A phenylalanine on a helix near the target's C-terminus marked this binding site, its ring lying beside a stretch of alanines and valines and close to a glycine-rich turn. The target was a response regulator transcription factor from Actinomycetes, possibly just one domain of it, and the binder was a helical miniprotein of 67 residues. None of these binders was made or assayed, so every structure and binding effect here is a prediction.

Target sequence: MAITSGYRRDPGPTPVAGGIHPRSDAEALTERELDGLRLIGRGATNTEIGQELYISEGTVKTHVGRIFSKLGLRDRAAAVVFAFDHGLVRPES

Starting binder: QTERAKELIKWIARNFKDEETAESFAKFVAALKDPELKKLFIKEFKKLAGTGNSFAKEFIKEFEKLA

Computed backbone of the complex, before any changes:
Amino acid sequence: MAITSGYRRDPGPTPVAGGIHPRSDAEALTERELDGLRLIGRGATNTEIGQELYISEGTVKTHVGRIFSKLGLRDRAAAVVFAFDHGLVRPES
Amino acid sequence: QTERAKELIKWIARNFKDEETAESFAKFVAALKDPELKKLFIKEFKKLAGTGNSFAKEFIKEFEKLA
């Protein structure tokens, strides 16, 4: 959490630290969105995500944008940090 | 916290190869408000680039464009 901790010094951009991700918000992602987030966190490109999930790259980009919006993530790097911090990907798994 | 950040950096460098993600991380690090955390990211990615890691090399290249 060191990376997100640095972000939390500015409460405006990360109201998530204020409670947006209690159990209720974790349930807002669809299973497909959660699968996409896990693949993002594991280093999958949009092409690879599309291949894994049997959807076009254009559809992948749309879903990635929705994941970011639902979680308040600004970009792909923030999504990777999020996945790592929340145990969706693990260095030793 | 520092050790977790180091683990994250190693994991990113091992699992990511694309320029787009490297650019995204360069912007992410440039926007960090904690100067010690920013220095840590840069230091660790430079170390990995020195060992030949392609993602880390791309990160440094992209970061230098922003700095």

In the starting model, the binder's first helix set Arg4, Leu8 and Trp11 against that ring, the target's Phe84. The binder's loop residue Phe16 lay across target Gly41, Arg42, Gly43 and Val80. From its second helix, Ser24 hydrogen-bonded to the backbone of target Ala77, while Phe25 and Phe28 together covered target Ala77, Ala78, Val80 and Val81. Each candidate mutated the baseline, the best binder up to that point, and was compared with it.

The first candidate, K10E, W11Y and A67Q, was predicted to strengthen binding. Binder Tyr11 kept the tryptophan's packing against target Phe84, Val89, Arg90 and Pro91, and exchanged contact with Arg42 for a hydrogen bond to the Gly41 backbone. Its hydroxyl plausibly suited that polar edge, although the other mutations, neither in steady contact with the target, may have contributed. All three entered the baseline.

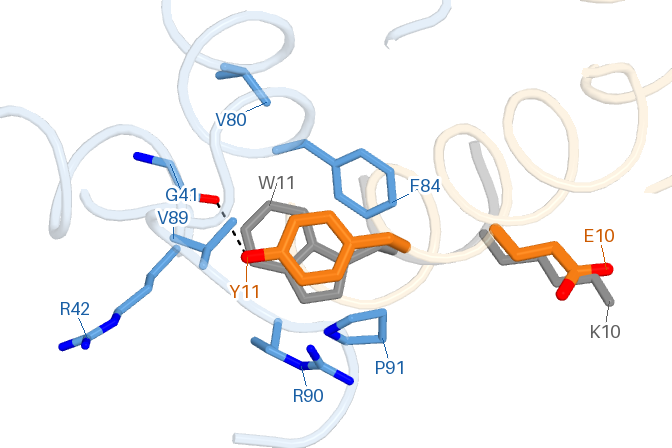
W11Y and K10E near target Gly41, Phe84 and Pro91, with old side chains gray, new ones orange and target residues blue. In every panel, a dashed line is a polar contact in that particular model; some don't hold up in repeat predictions, and the text doesn't count them.

R14K, N15Q, F16Q and L37M together were predicted to weaken binding greatly, and left no reliable bound model. Binder Arg14 and Asn15 had only grazed the target, and Leu37 had no lasting contact. The likeliest cost was replacing Phe16, whose flat ring covered the target's glycine turn, with a flexible polar chain.

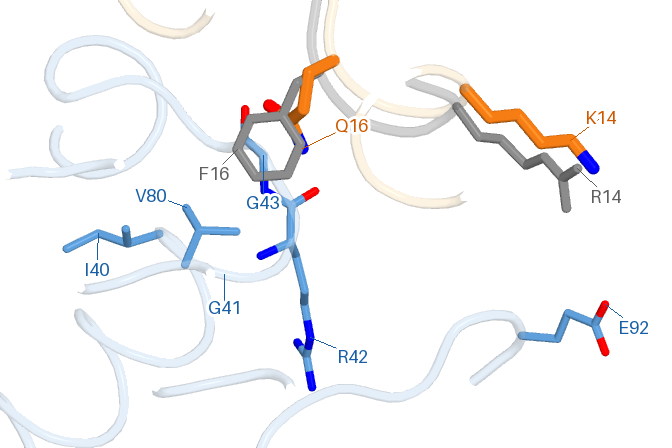
F16Q and R14K overlaid on the baseline pose, near target Gly41, Arg42, Val80 and Glu92.

Weaker binding was predicted for D18E, F28Y and F41Y. Binder Glu18 still met target Thr45, Tyr28 still covered target Ala77, Ala78 and Val81, and binder position 41 remained off the interface. These unchanged contacts did not explain the decline.

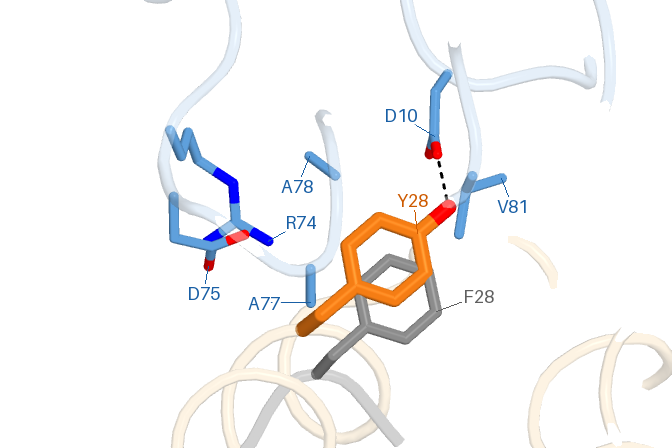
F28Y beside target Ala77, Ala78 and Val81.

Pairing E7Q with F16L was predicted to weaken binding. Binder position 7 brushed target Phe84 either way, but Leu16 kept target Gly43 and Val80 while losing Gly41 and Arg42. Leucine is hydrophobic too, so the shortfall probably lay in shape and reach.

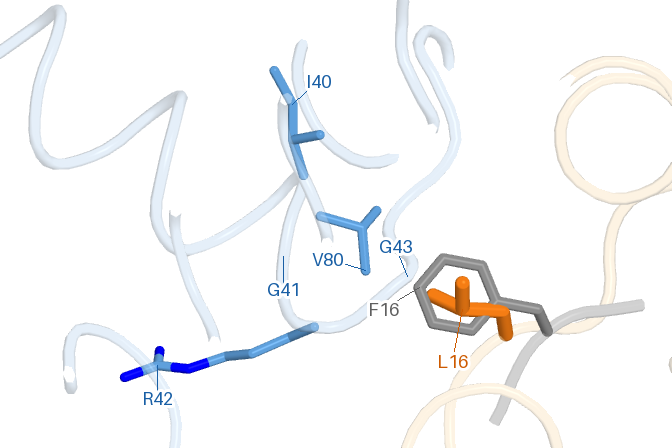
F16L among target Gly41, Arg42, Gly43 and Val80.

With R14Q, F25Y and F41V, predicted binding weakened sharply and the binder could not be placed with confidence. Its Phe25 had rested on target Ala77, Val80 and Val81, nonpolar side chains that cannot satisfy a hydroxyl. Shrinking binder Phe41 might also have disturbed the fold.

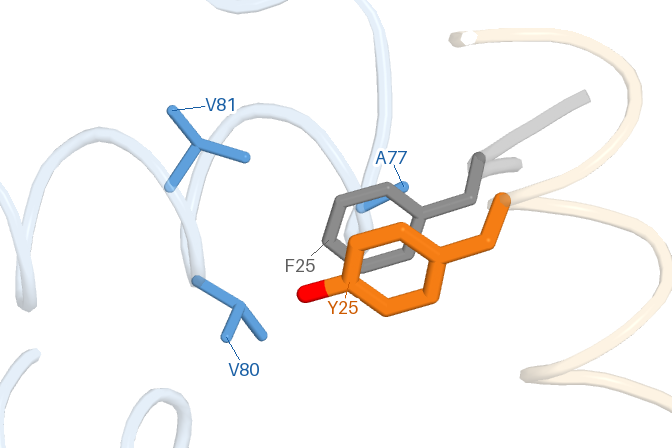
F25Y by target Ala77, Val80 and Val81.

The combination of F28Y and L48Y was predicted to strengthen binding. Binder Tyr28 covered target Ala77, Ala78 and Val81 just as phenylalanine had, and Tyr48, in the third helix, made no steady contact. Binder Arg4 regained a hydrogen bond to the target's Phe84 backbone, seen in the starting model. Because F28Y had also appeared in a weaker candidate, its companions evidently mattered. Both mutations were carried forward.

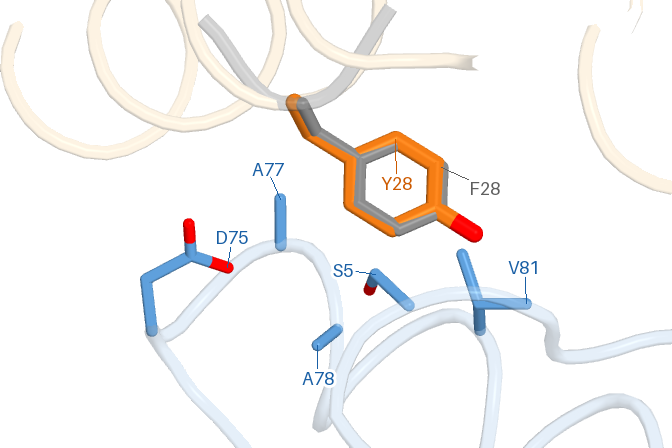
F28Y with target Asp75, Ala77, Ala78 and Val81.

E7A with F16I was predicted to weaken binding substantially. Binder Ala7 still skimmed target Phe84, while Ile16 held target Arg42, Gly43 and Val80 but lost Gly41. The binder's Arg4 hydrogen bond also disappeared. A branched side chain seemed a poor substitute for a ring over this turn.

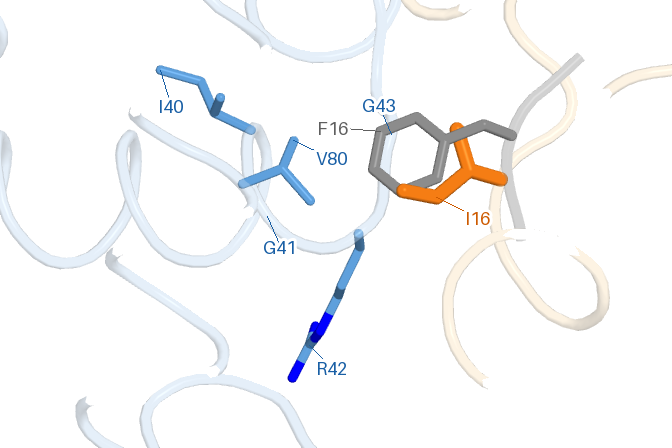
F16I against target Gly41, Arg42, Gly43 and Val80.

For S24F and A31L, the prediction was much weaker binding. Binder position 31 stayed at the fringe of target Arg74, but Phe24 gave up serine's hydrogen bond to the target's Ala77 backbone and leaned on Asp75 instead. A small polar residue probably fitted this close approach better.

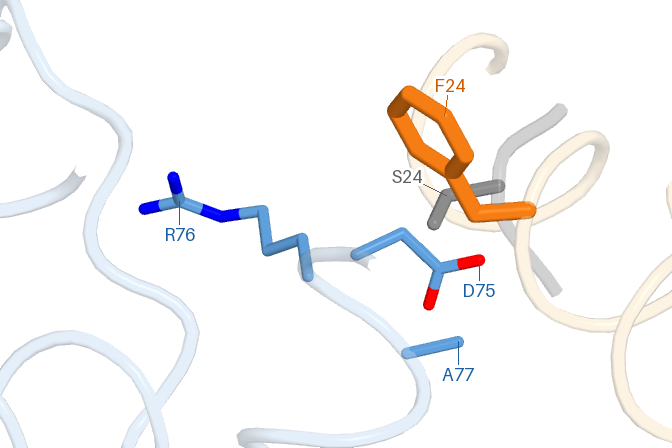
S24F next to target Asp75, Arg76 and Ala77.

R4M, E7K, T21Q and Y28F were predicted to weaken binding severely, with no dependable complex to inspect. Methionine could not reproduce binder Arg4's side-chain hydrogen bonding at target Phe84, which made it a suspect. Binder positions 7 and 21 had been marginal contacts, and Phe28 had served in earlier baselines.

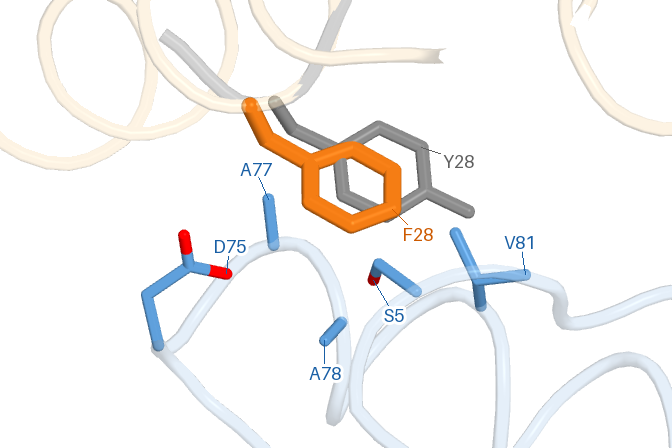
Y28F superimposed on the baseline pose, beside target Ala77, Ala78 and Val81.

A large weakening was also predicted for E7V, T21H, Y28I and L32Q, whose bound position was uncertain. Of the binder residues replaced, only Tyr28 had packed substantially, against target Ala77, Ala78 and Val81. Isoleucine may have covered that patch poorly, though the mutations could not be separated.

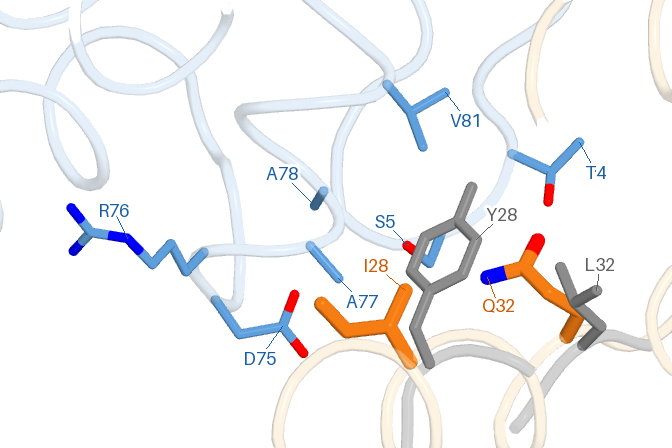
Y28I and L32Q placed on the baseline pose, with target Asp75, Ala77, Ala78 and Val81.

E7Q, F25M, Y28F and L32A left predicted binding about the same. Binder Met25 kept target Ala77 but lost Val80 and Val81, while Phe28 preserved the tyrosine's contacts. New packing of binder Ile12 on target Val80, and of binder Leu8 on target Ile3, may have compensated. The baseline was retained.

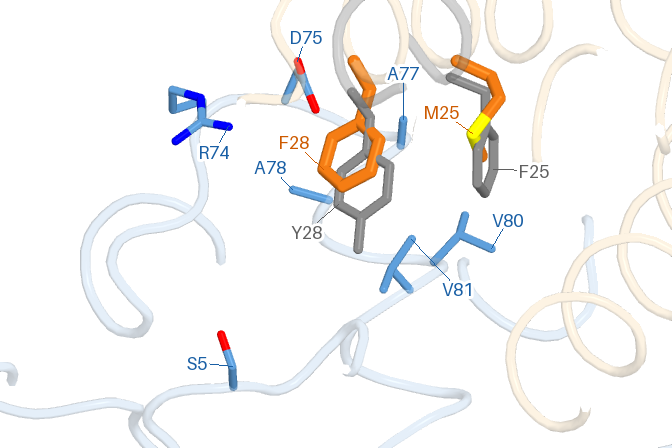
Y28F and F25M over target Ala77, Ala78, Val80 and Val81.

Introducing E7Y and F16Y was predicted to weaken binding. Binder Tyr7 packed against target Phe84, Tyr16 hydrogen-bonded to the backbone of target Ile40, Gly41 and Gly43, and binder Thr21 gained packing and a hydrogen bond at target Arg76. However, position 16 stopped packing on target Gly41 and Arg42, and binder Tyr11 lost target Pro91. The new bonds apparently did not repay that loss, perhaps because buried polar groups must first give up bonds to water.

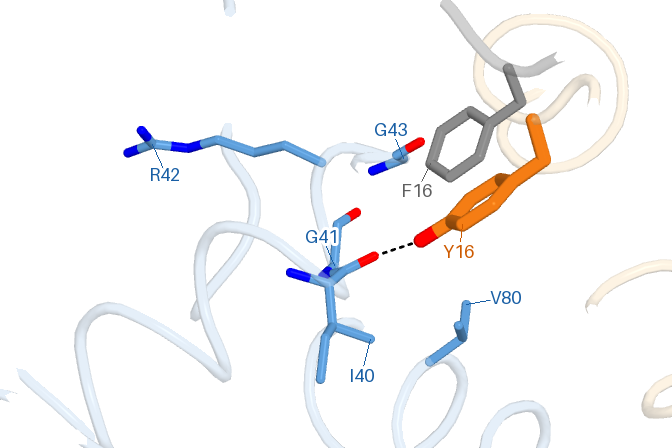
F16Y alongside target Ile40, Gly41, Arg42 and Gly43.

L8I plus D18T was predicted to weaken binding drastically, and no convincing bound arrangement emerged. Binder Leu8 had nestled against target Val81 and Phe84, and Asp18 against target Thr45. Both replacements branch next to the backbone, which could have upset the first helix's packing or the following loop.

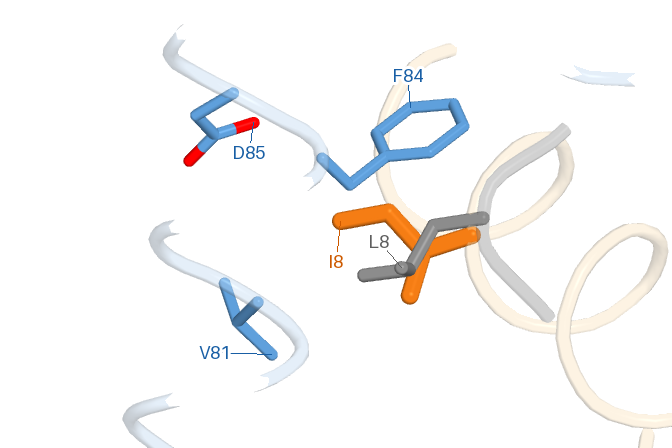
L8I near target Val81, Phe84 and Asp85.

Binding was predicted to weaken with Q1S, F16I and F63Y. Binder positions 1 and 63 stayed clear of the target, while Ile16 reached only target Gly43 and Val80, and the binder shifted on the site. This again suggested that the ring helped hold it in place.

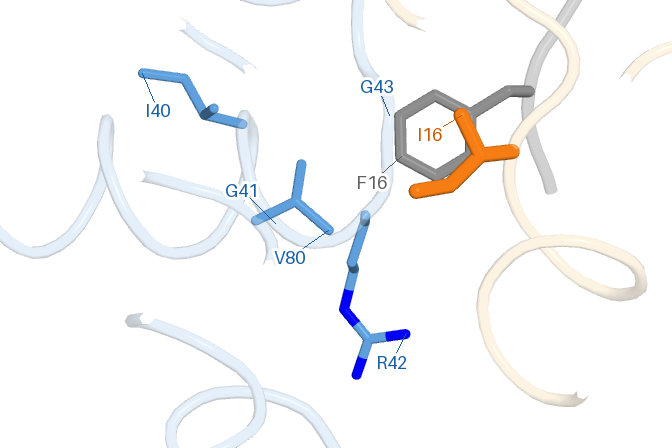
F16I facing target Gly41, Arg42, Gly43 and Val80.

F16Y and F25W gave far weaker predicted binding and no trustworthy placement. Both enlarged binder rings that had shared target Val80. Tyr16 had previously allowed a bound model, so crowding by Trp25 was a plausible further cost.

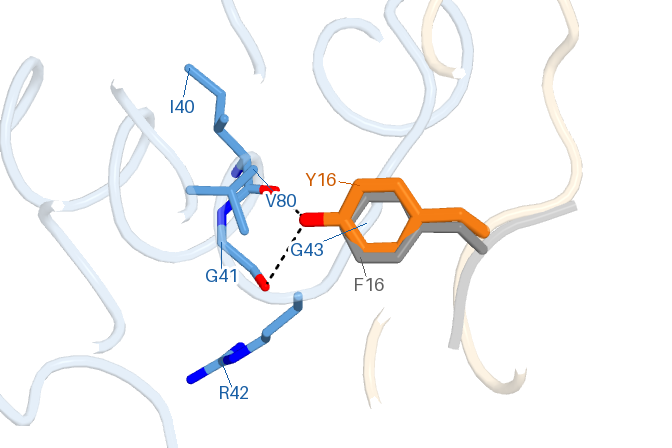
F16Y with target Ile40, Gly41, Gly43 and Val80.

The pair R4V and S24I was predicted to weaken binding heavily. Binder Val4 lost arginine's hydrogen bond and hardly reached target Phe84. Ile24 traded serine's hydrogen bond for packing on target Asp75, Arg76 and Ala77, and binder Phe25 lost target Val81. The added bulk may have wedged the helices apart.

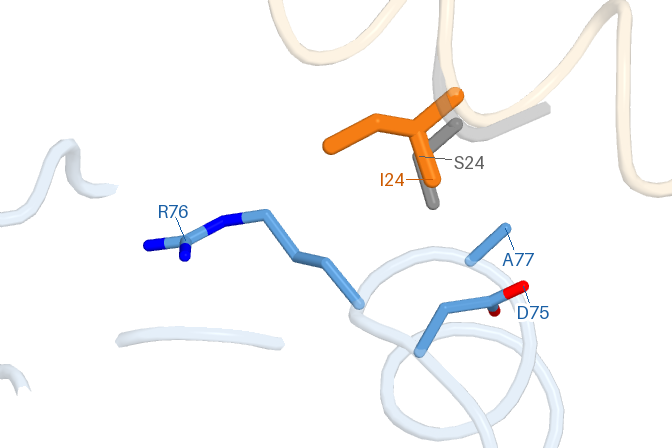
S24I beside target Asp75, Arg76 and Ala77.

Combining F16L with Y28I was predicted to weaken binding greatly, leaving the binder's position unresolved. Its rings over the target's glycine turn and over target Ala77, Ala78 and Val81 were both gone. Leu16 had earlier permitted a bound model, so losing the second ring probably added to the damage.

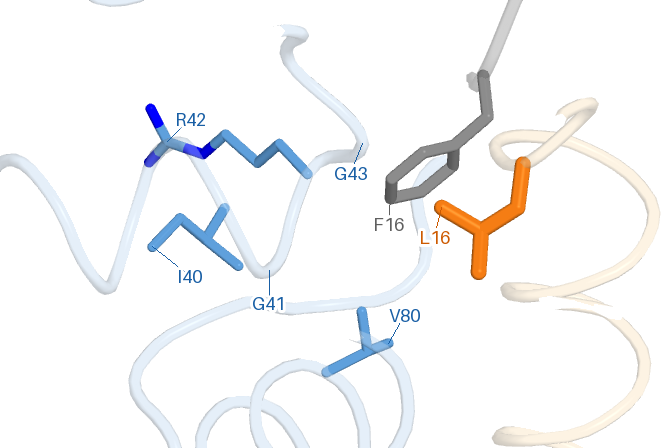
F16L near target Gly41, Arg42, Gly43 and Val80.

F16I, E19P, F25V and A31G were predicted to weaken binding by a wide margin. Binder Ile16 lost target Gly41 and Arg42, Val25 kept only target Ala77, Gly31 no longer grazed target Arg74, and Pro19 made no steady contact. The binder moved, its Ser24 gaining packing on target Ala77 as its Tyr28 left Ala78. The smaller side chains likely left the hydrophobic surface underfilled.

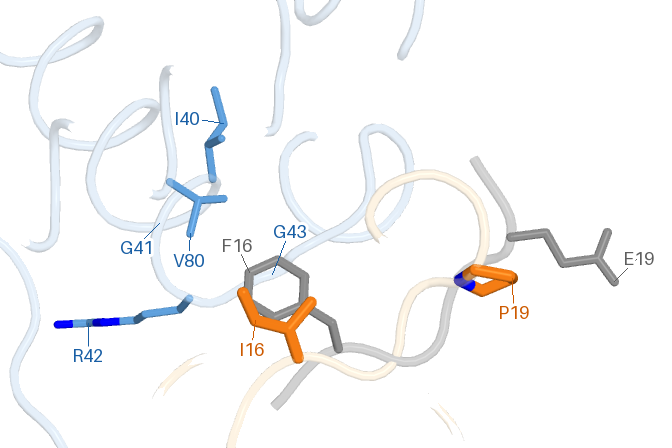
F16I and E19P, with target Gly41, Arg42, Gly43 and Val80.

Q1S, E7A, E19P and E62N were predicted to strengthen binding. Binder Ala7 only brushed target Phe84, as glutamate had, and the others had no steady contact, so the contacts did not explain the gain. Alanine favors helices, proline suits the start of one, and removing glutamates altered the charge, any of which might have helped. All four were kept. Their success also made E7A and E19P less likely culprits in the earlier losses alongside F16I.

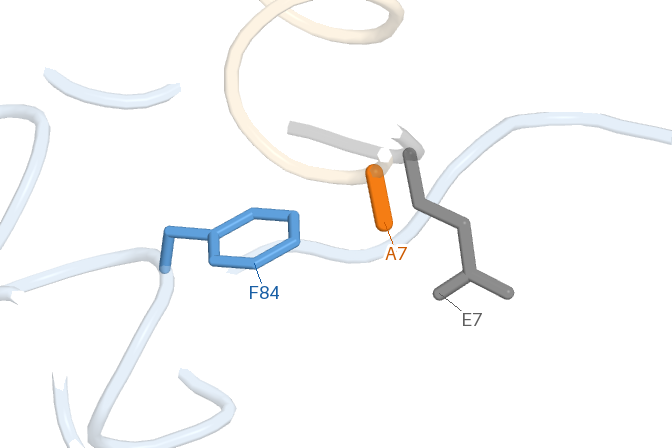
E7A beside target Phe84.

That candidate was the best overall, predicted to bind far more strongly than the start, with a confidently modelled interface in which binder Arg4 formed a salt bridge with target Asp85. It carried Q1S, E7A, K10E, W11Y, E19P, F28Y, L48Y, E62N and A67Q.

Final binder: STERAKALIEYIARNFKDPETAESFAKYVAALKDPELKKLFIKEFKKYAGTGNSFAKEFIKNFEKLQ

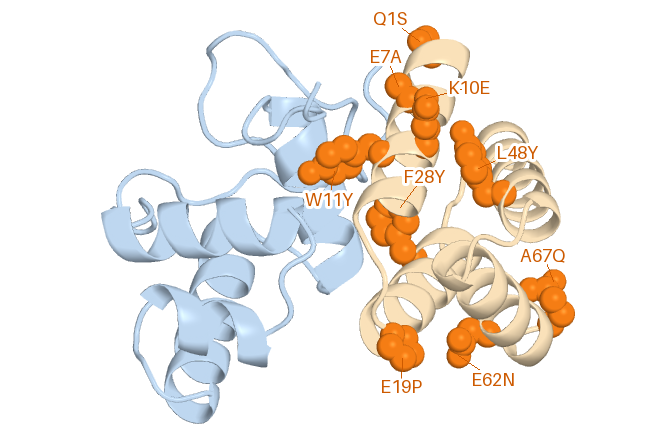
The final complex, with the target pale blue, the binder pale orange and side chains that differ from the start as orange spheres.

The predictions favored aromatic cover for the target's small side chains, with polar groups at particular edges. On the binder, that meant phenylalanine at 16 over the target's glycine turn, phenylalanine at 25 over target Ala77, Val80 and Val81, and tyrosine or phenylalanine at 28 over target Ala77, Ala78 and Val81. Methionine at 25 was tolerated in one combination. Around target Phe84, they favored binder Leu8, Tyr11 reaching the target's Gly41 backbone, and Arg4 reaching target Asp85. Binder Ser24 supplied a compact hydrogen-bonding partner for target Ala77, and binder Asp18 met target Thr45.

The predictions disfavored every tested replacement of binder Phe16, bulky hydrophobic residues at 24, tyrosine, tryptophan or valine at 25, isoleucine at 8 or 28, and loss of Arg4. Since mutations always came in groups, each preference remained an inference, but the stronger candidates all kept the central rings and changed mostly the residues around them.